A tryptophan on a β-strand of RelE, a bacterial addiction module toxin, was the most distinctive residue of this site. Around it lay a tyrosine, isoleucines and a short helix with charged side chains. The starting binder was a helical miniprotein of 78 residues. All structures here were modeled, and the effects on binding are estimates that no experiment has tested.

Target sequence: MRIISKRTLVDFWLVHAAAQRPLDEWFRFVRRAEWENSQDIKRDFASASFLGDNRVVFNIGGNKFRLIVWVNYAAQAVYIKFIGTHAEYDKIDVEKI

Starting binder: DEEEEAVKRFSKEMIKDLKQYQKKNGVSEEVIEAAISAIERAVENGASKEELENLVTAIWEYLDEAYGLDDDEEEESQ

Folding the sequences together gives this model.
């Protein structure tokens, strides 16, 4: 999958060093992944949650961080909408992302 | 009616994200305005949600290619 963008992840882990390793592992895995549907994502990340409209929530670093993406399966692209701590995620309205 | 609202909501959220991307990555105002204009024209011309999603993805792929991080992992196919 094409990931848009690694810069968003790098900027986050420069502030939250504990996120670096698990986000880098997620990035490297997903960059090589060829997801065609949500079941492929769930197979690879069993704790992933699906918000509708092709939006996916990943648990990163156990439950320390939440990553929200938008997926275009036809274009094989993943757009990063949000990355934050679980506390920051609890404050956002996921219906408005 | 519901699809039309979904298309407008999606376009609005992606335009917001484009403006944030410009601010963070130093993209010229001209480039971002062109991208926003393309999205707005697609909506006005009655683009389906799928058509709009693919247009938005192409815009993001272009921006990432042009303004993305140069320190992406070196290509493994050296």
């Amino acid at each position: 999958m094409r990931i848009i963008s690694k810069r968003t992840l790098v900027d986050f882990w420069l502030v939250h060093a504990a996120a670096q390793r698990p986000l880098d592992e997620w990035f490297r895995f997903v960059r090589r992944a060829e997801w065609e549907n949500s079941q492929d994502i769930k197979r690879d990340f069993a704790s992933a949650s699906f918000l509708g409209d092709n939006r996916v929530v990943f648990n990163i670093g156990g439950n320390k961080f939440r990553l929200i993406v938008w997926v275009n399966y036809a274009a094989q692209a993943v757009y990063i909408k949000f990355i934050g701590t679980h506390a920051e995620y609890d404050k956002i309205d996921v219906e408005k992302i | 009616d519901e699809e039309e609202e979904a298309v407008k909501r999606f376009s609005k959220e992606m335009i917001k994200d484009l403006k944030q991307y410009q601010k963070k990555n130093g993209v010229s105002e001209e480039v971002i305005e062109a991208a926003i204009s393309a999205i707005e024209r697609a909506v006005e011309n009655g683009a389906s949600k799928e058509e709009l999603e693919n247009l938005v993805t192409a815009i993001w792929e272009y921006l990432d290619e042009a303004y993305g991080l140069d320190d992406d992992e070196e290509e493994e196919s050296q």

Each round mutated the best design so far, the parent. Mutations always refer to the binder.

Round 1 combined D17E and E61I. D17, in the first helix, hydrogen-bonded to the target's Y79 and formed a salt bridge with its K81, while E61, in the third helix, made a backbone hydrogen bond with the target's R2. The pair was predicted to be neutral, and the parent stayed. E17 kept the bond to Y79 but lost the salt bridge, I61 lay against R2, and the binder's D64 stopped packing there. Gains and losses may have canceled.

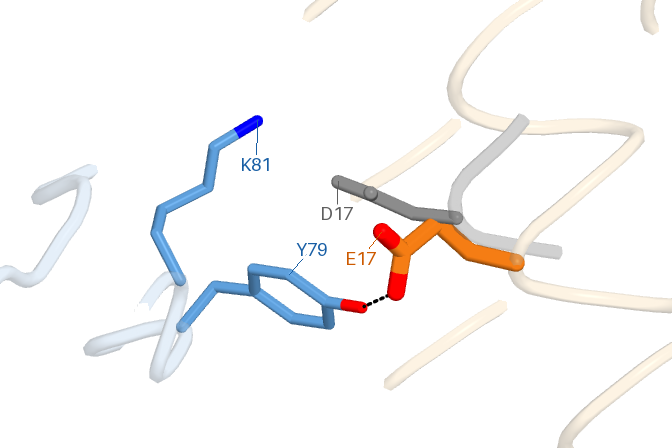
D17E beside the target's Y79 and K81, with the old side chain gray, the new one orange and target residues blue. The close-ups each come from a single predicted structure, whose polar contacts are dashed; the text goes by what most predictions agree on, which may be fewer bonds.

Round 2 made E53K and L69V. E53, in the third helix, rested on the target's tryptophan, W70, and L69, in the fourth, on the target's R7. Predicted binding was reduced, and both were dropped. The complex could not be modeled reliably, so neither the charge reversal nor the shorter side chain could be singled out.

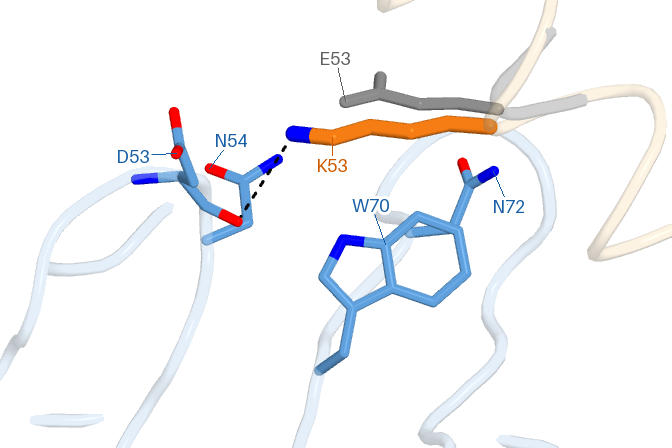
E53K with the target's D53, N54, W70 and N72.

In round 3 came E44K, E65R and E73F. E44 had no stable contact, E65 grazed the target's R2, and E73 formed a salt bridge with its R31. Predicted binding was unchanged, so the parent was retained. K44 and R65 behaved like their predecessors, F73 found no partner, and the binder's D64 no longer packed against R2. The bridge to R31 appeared dispensable.

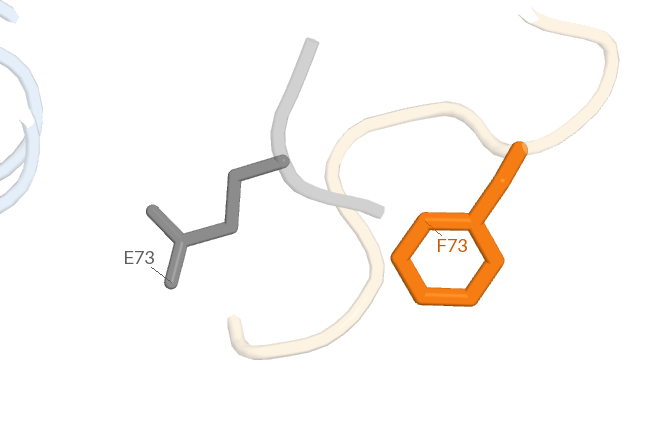
E73F, with the old binder superposed on the new pose and no target residue near enough to draw.

Round 4 paired T57F with D64E, both in the third helix. T57 hydrogen-bonded to the target's N72 and touched its A75; D64 lay against its R2 in a salt bridge. The predicted effect was negative, and the pair was discarded. No trustworthy placement emerged. Phenylalanine cannot make threonine's side-chain hydrogen bond and may have been too bulky, but it was not tested alone.

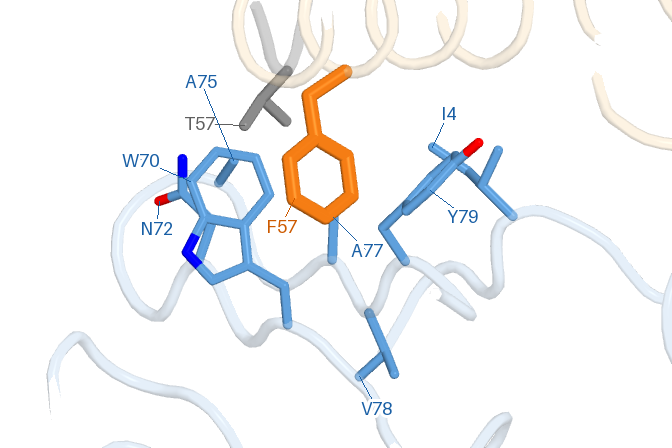
T57F amid the target's I4, W70, N72, A75, A77, V78 and Y79.

Round 5 returned to D17E, now with E61D, replacing the partner of the target's Y79 and K81 and the residue bonded to its R2. This was predicted to diminish binding and was not kept. The binding mode became uncertain. The design differed from that of round 1 only at position 61, where a short acid evidently served less well than isoleucine.

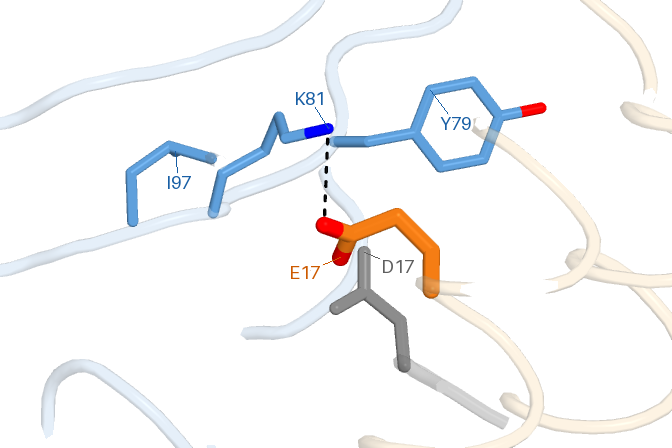
D17E near the target's Y79, K81 and I97.

Round 6 tried E2A, at a position near the binder's N-terminus with no lasting target contact. The mutation was predicted to be neutral and was not adopted. Alanine also stayed clear of the target, which probably explains the indifference.

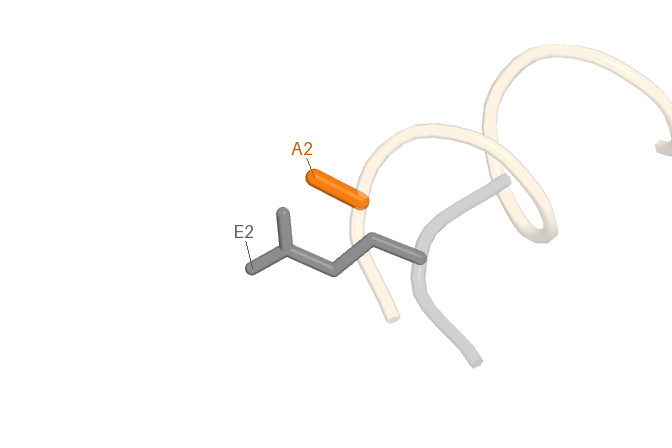
E2A, with no target residue close enough to be shown.

Round 7 introduced E13I and E61L. E13, in the first helix, only brushed the target's K81 and K96, and E61 still had its backbone bond with the target's R2. Together they were predicted to boost binding, and this design became the parent. I13 met the target's I97, and L61 covered R2 and I4, although the binder's T57 lost its contact with A75 and D64 its packing against R2. Replacing acids with greasy side chains beside target isoleucines probably buried more nonpolar surface, though the credit could not be divided.

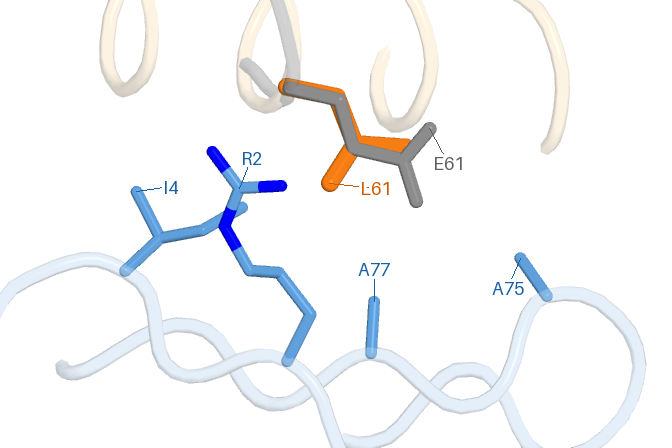
E61L with the target's R2, I4, A75 and A77.

Round 8 made N54Q, W60F and D71S. In the third helix, N54 hydrogen-bonded to the target's N72, and W60 sat against its I4 and Y79; D71 had no regular partner. The result was a predicted gain, and all three were carried forward. F60 kept the tryptophan's partners, Q54 only skimmed N72, A74 and A75, and S71 remained free. The smaller ring may have fitted better, but the contacts offered no clear explanation.

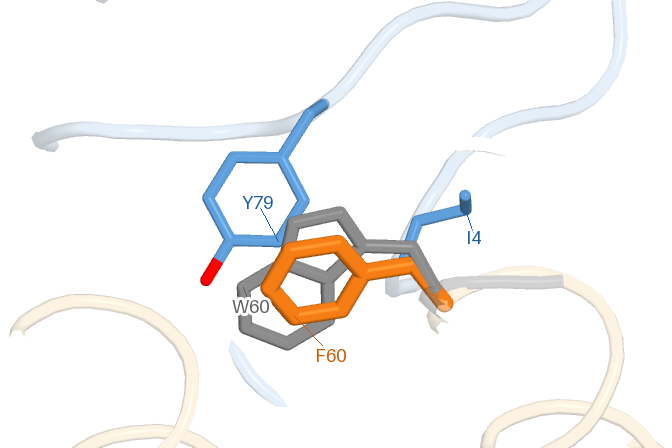
W60F next to the target's I4 and Y79.

Round 9 tested D64E alone, with D64 by then leaning on the target's I4. Predicted binding was improved, making this the new parent. E64 reached the target's S5, in the loop after that strand. The extra methylene presumably provided reach while preserving the charge. In hindsight this cast suspicion on T57F in round 4, although the parent had since changed.

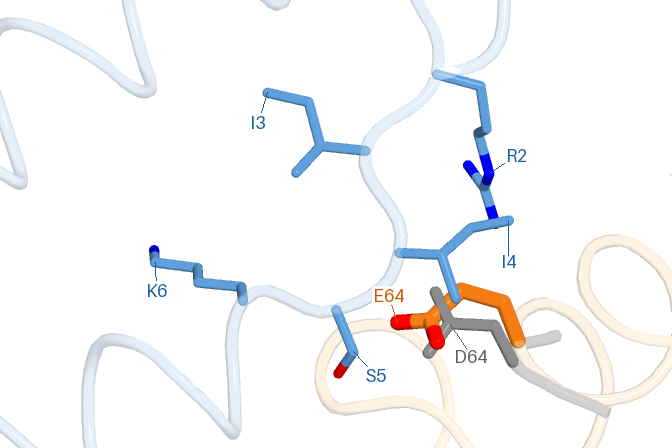
D64E alongside target residues R2 through K6.

Round 10 combined Y21S and L69Q. Y21, in the first helix, lightly touched the target's I4 and S5, while L69 lay across its K6 and R7. A predicted loss followed, and the parent stood. S21 made no consistent contact and Q69 scarcely reached R7; elsewhere the binder's M14 gained contact with W70 and T57 stopped packing against N72. Lysine and arginine have long aliphatic stems, which leucine probably covered better than glutamine, though losing the tyrosine ring may also have mattered.

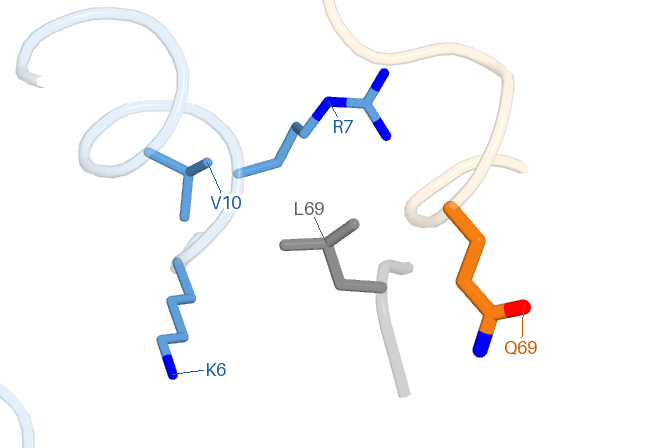
L69Q with the target's K6, R7 and V10.

Round 11 brought K19R, K24R and A47I. Of the old residues, only K24, in the first helix, engaged the target, through a salt bridge with D11. The set was predicted to be beneficial and passed into the parent. R24 lay along the target's R7 and T8 and hydrogen-bonded to T8, whereas R19 and the loop residue I47 stayed off the interface. The broad guanidinium group was the likeliest contributor, but indirect effects of the other two could not be excluded.

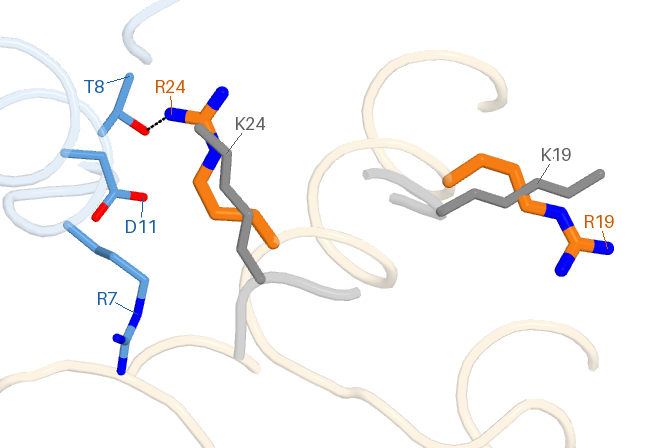
K24R and K19R, with the target's R7, T8 and D11.

In round 12, E64Q and L69P replaced the residues touching the target's S5 and its K6 and R7, respectively. They were predicted to be deleterious and were left behind. Q64 shifted to I4, and P69 lost hold of the target. Proline may have distorted the fourth helix besides removing leucine's contacts, and the missing charge at 64 could have added to the cost.

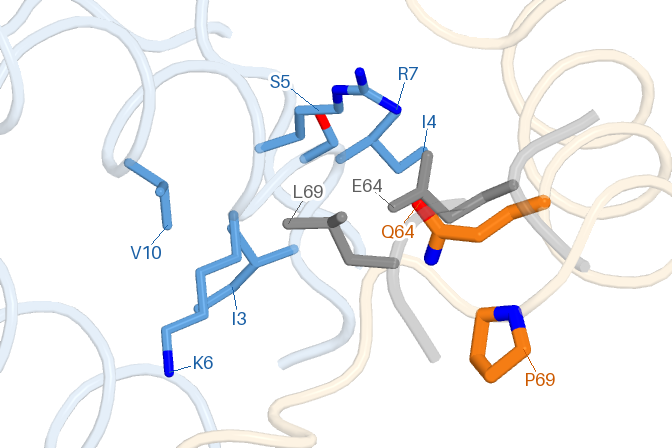
E64Q and L69P beside the target's I3 through R7 and V10.

Round 13 made the single mutation E64Y, again at the contact with the target's S5. Predicted binding was sharply reduced, and glutamate stayed. The model no longer settled on a dependable arrangement. A rigid aromatic ring may have been too large here, and it also removed an acid near the target's basic R2 and K6.

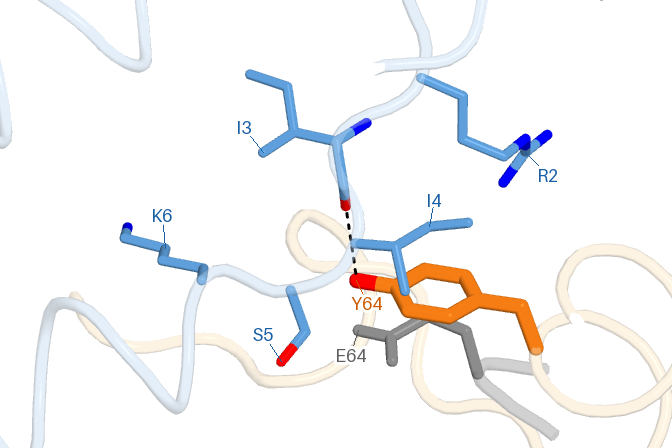
E64Y with target residues R2 through K6.

Round 14 paired R24S with L61A. R24 had engaged the target's R7 and T8, and L61 its R2 and I4. The predicted loss was large, and neither was kept. S24 hardly touched R7, and A61 retained R2 but not I4. A hydrogen bond to the target's N72, which the binder's Q54 had by then formed, also disappeared. Shortening both side chains probably stripped cover from separate parts of the site.

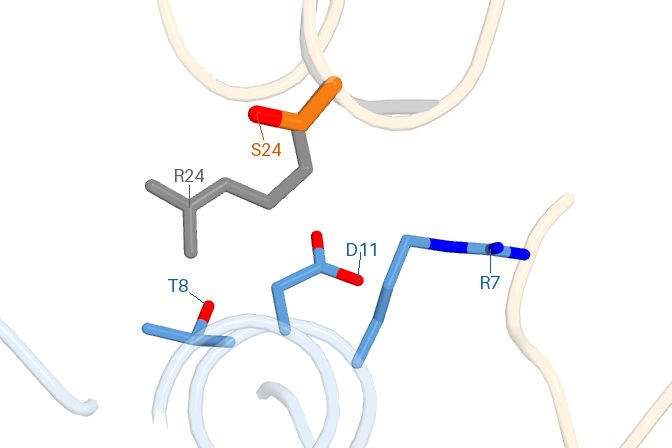
R24S near the target's R7, T8 and D11.

Round 15 tried F10M, I13W and L61V. F10, in the first helix, rested against the target's W70, I13 against its I97, and L61 against its R2 and I4. The predicted effect was strongly negative, so the parent remained. M10 lost W70, W13 made only glancing contacts around I97, and V61, like alanine before it, missed I4. The binder's M14 picked up W70 and E64 picked up I4, while R24 slipped off R7. Several well-fitted hydrophobic contacts seemed to have been lost at once.

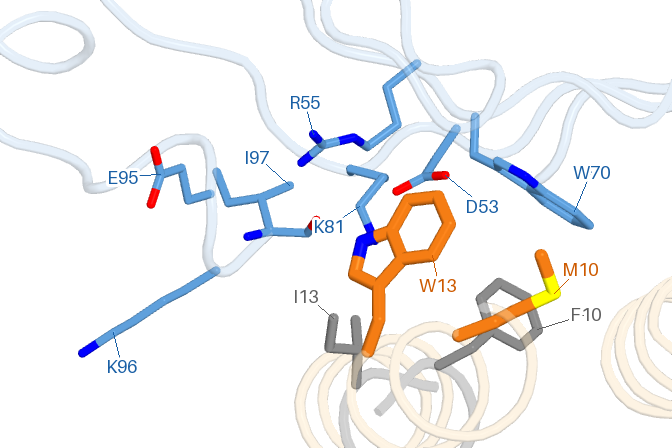
I13W and F10M with the target's D53, R55, W70, K81, E95, K96 and I97.

Round 16 made K49F in the third helix. K49 had begun with a salt bridge to the target's D53 but now only grazed it. Predicted binding was unchanged, and lysine was retained. F49 formed no persistent contact, so apparently little was given up and the ring found nothing to cover.

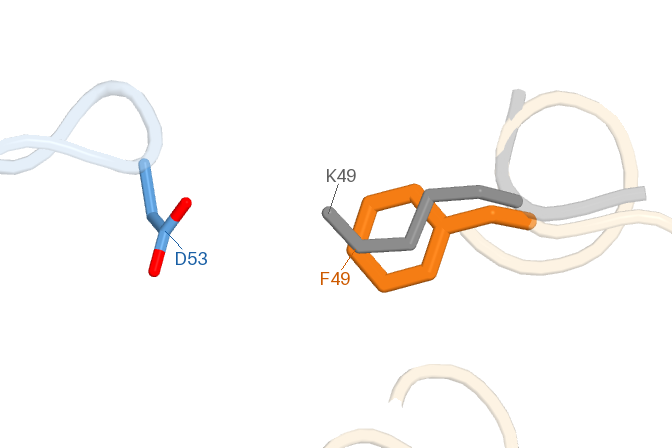
K49F and the target's D53.

Round 17 combined E50F, in the third helix, and E74S, in the fourth. Neither glutamate had a stable contact with the target. The pair was predicted to boost binding and gave the next parent. F50 settled against the target's A74, while S74 of the binder remained unengaged. The ring plausibly extended the nonpolar interface over the small alanine, although removing two negative charges may have contributed.

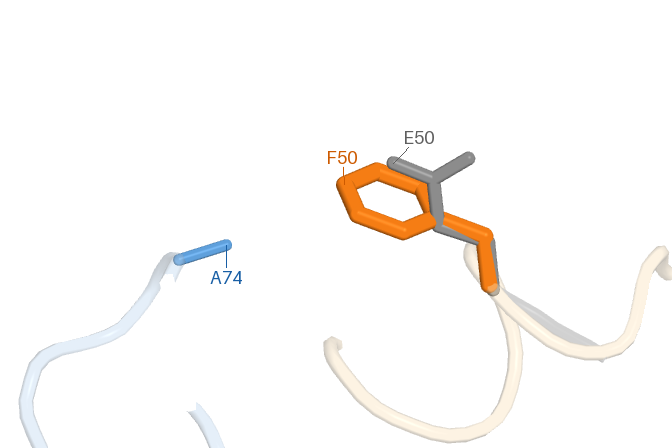
E50F beside the target's A74.

Round 18 made E53D and E64V. E53 lay against the target's W70 and made a backbone hydrogen bond with its N72, and E64 touched its S5. The mutations were predicted to be deleterious and were not adopted. D53 of the binder kept both interactions, but V64 contacted I4 instead of S5. The binder's Y21 gained a hydrogen bond to S5 and D70 a salt bridge with R2, while R24 lost R7, T8 and a salt bridge it had formed with D11. The binder may have shifted at the expense of its hold on that target helix.

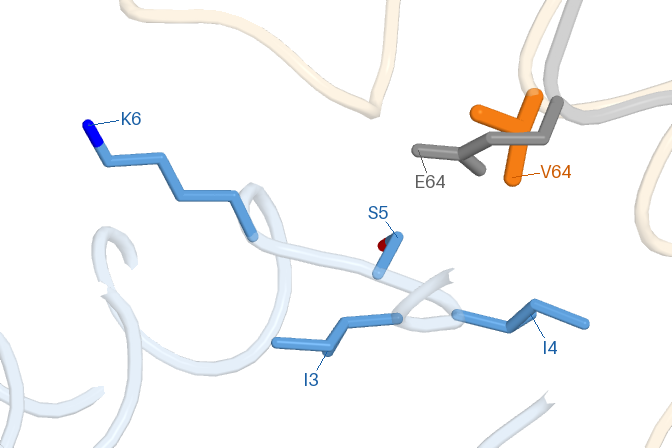
E64V with target residues I3 through K6.

Round 19 introduced N25H, Q54N and L69K. N25 hydrogen-bonded to the target's R7 and Q54 to its N72, while L69 covered its K6, R7 and V10. Predicted binding was reduced, leaving the parent in place. H25 lay against R7 and bonded to S5, N54 kept the bond to N72, and K69 left the target. New links from the binder's R24 to R7 and K49 to the target's D53 did not appear to compensate. A lysine facing basic residues was a plausible culprit, though not an isolated one.

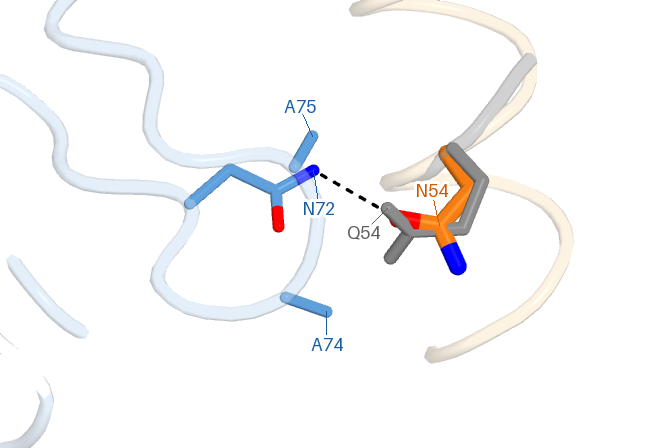
Q54N with the target's N72, A74 and A75.

The best design overall came from round 17. It carried E13I, K19R, K24R, A47I, E50F, N54Q, W60F, E61L, D64E, D71S and E74S, had a confidently modeled interface, and was predicted to bind far better than the start.

Final binder: DEEEEAVKRFSKIMIKDLRQYQKRNGVSEEVIEAAISAIERAVENGISKFELEQLVTAIFLYLEEAYGLDSDESEESQ

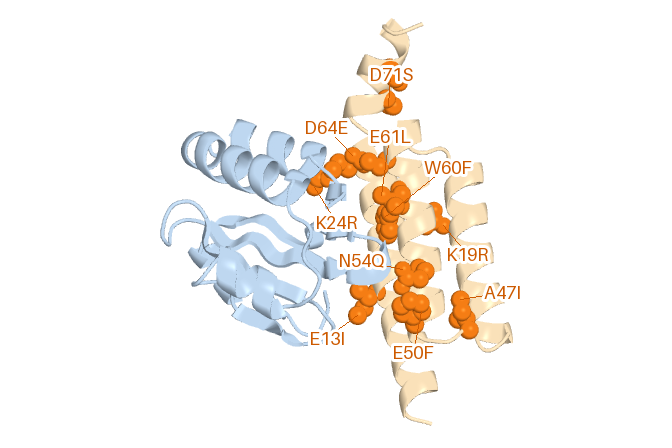
The final complex, with the target pale blue, the binder pale orange and side chains that differ from the start as orange spheres.

For this target, the predictions favored well-fitted hydrophobic cover of the exposed strands and their edges. The binder's F10 and E53 lay on W70, F60 on I4 and Y79, Y21 on I4, L61 on R2 and I4, I13 on I97 and F50 on A74. Polar groups bordered these contacts, with the binder's D17 paired to K81, and its Q54 and T57 hydrogen-bonded to N72. The target's helix from K6 to D11 was best served by an arginine at binder position 24, reaching R7, T8 and D11, and a leucine at 69, across K6, R7 and V10. The binder's N25, Y67 and D72 added polar links to R7. At binder position 64, beside the target's S5, glutamate was preferred.

The clearest thing to avoid was tyrosine at 64. The predictions also disfavored designs that shortened 24 or 61, replaced L69, put a large ring at 13 or 57, or changed F10, Y21 or E53, although each of those mutations came with others. Changes at the binder's peripheral positions 2, 44, 49, 65 and 73 left predicted binding about where it was.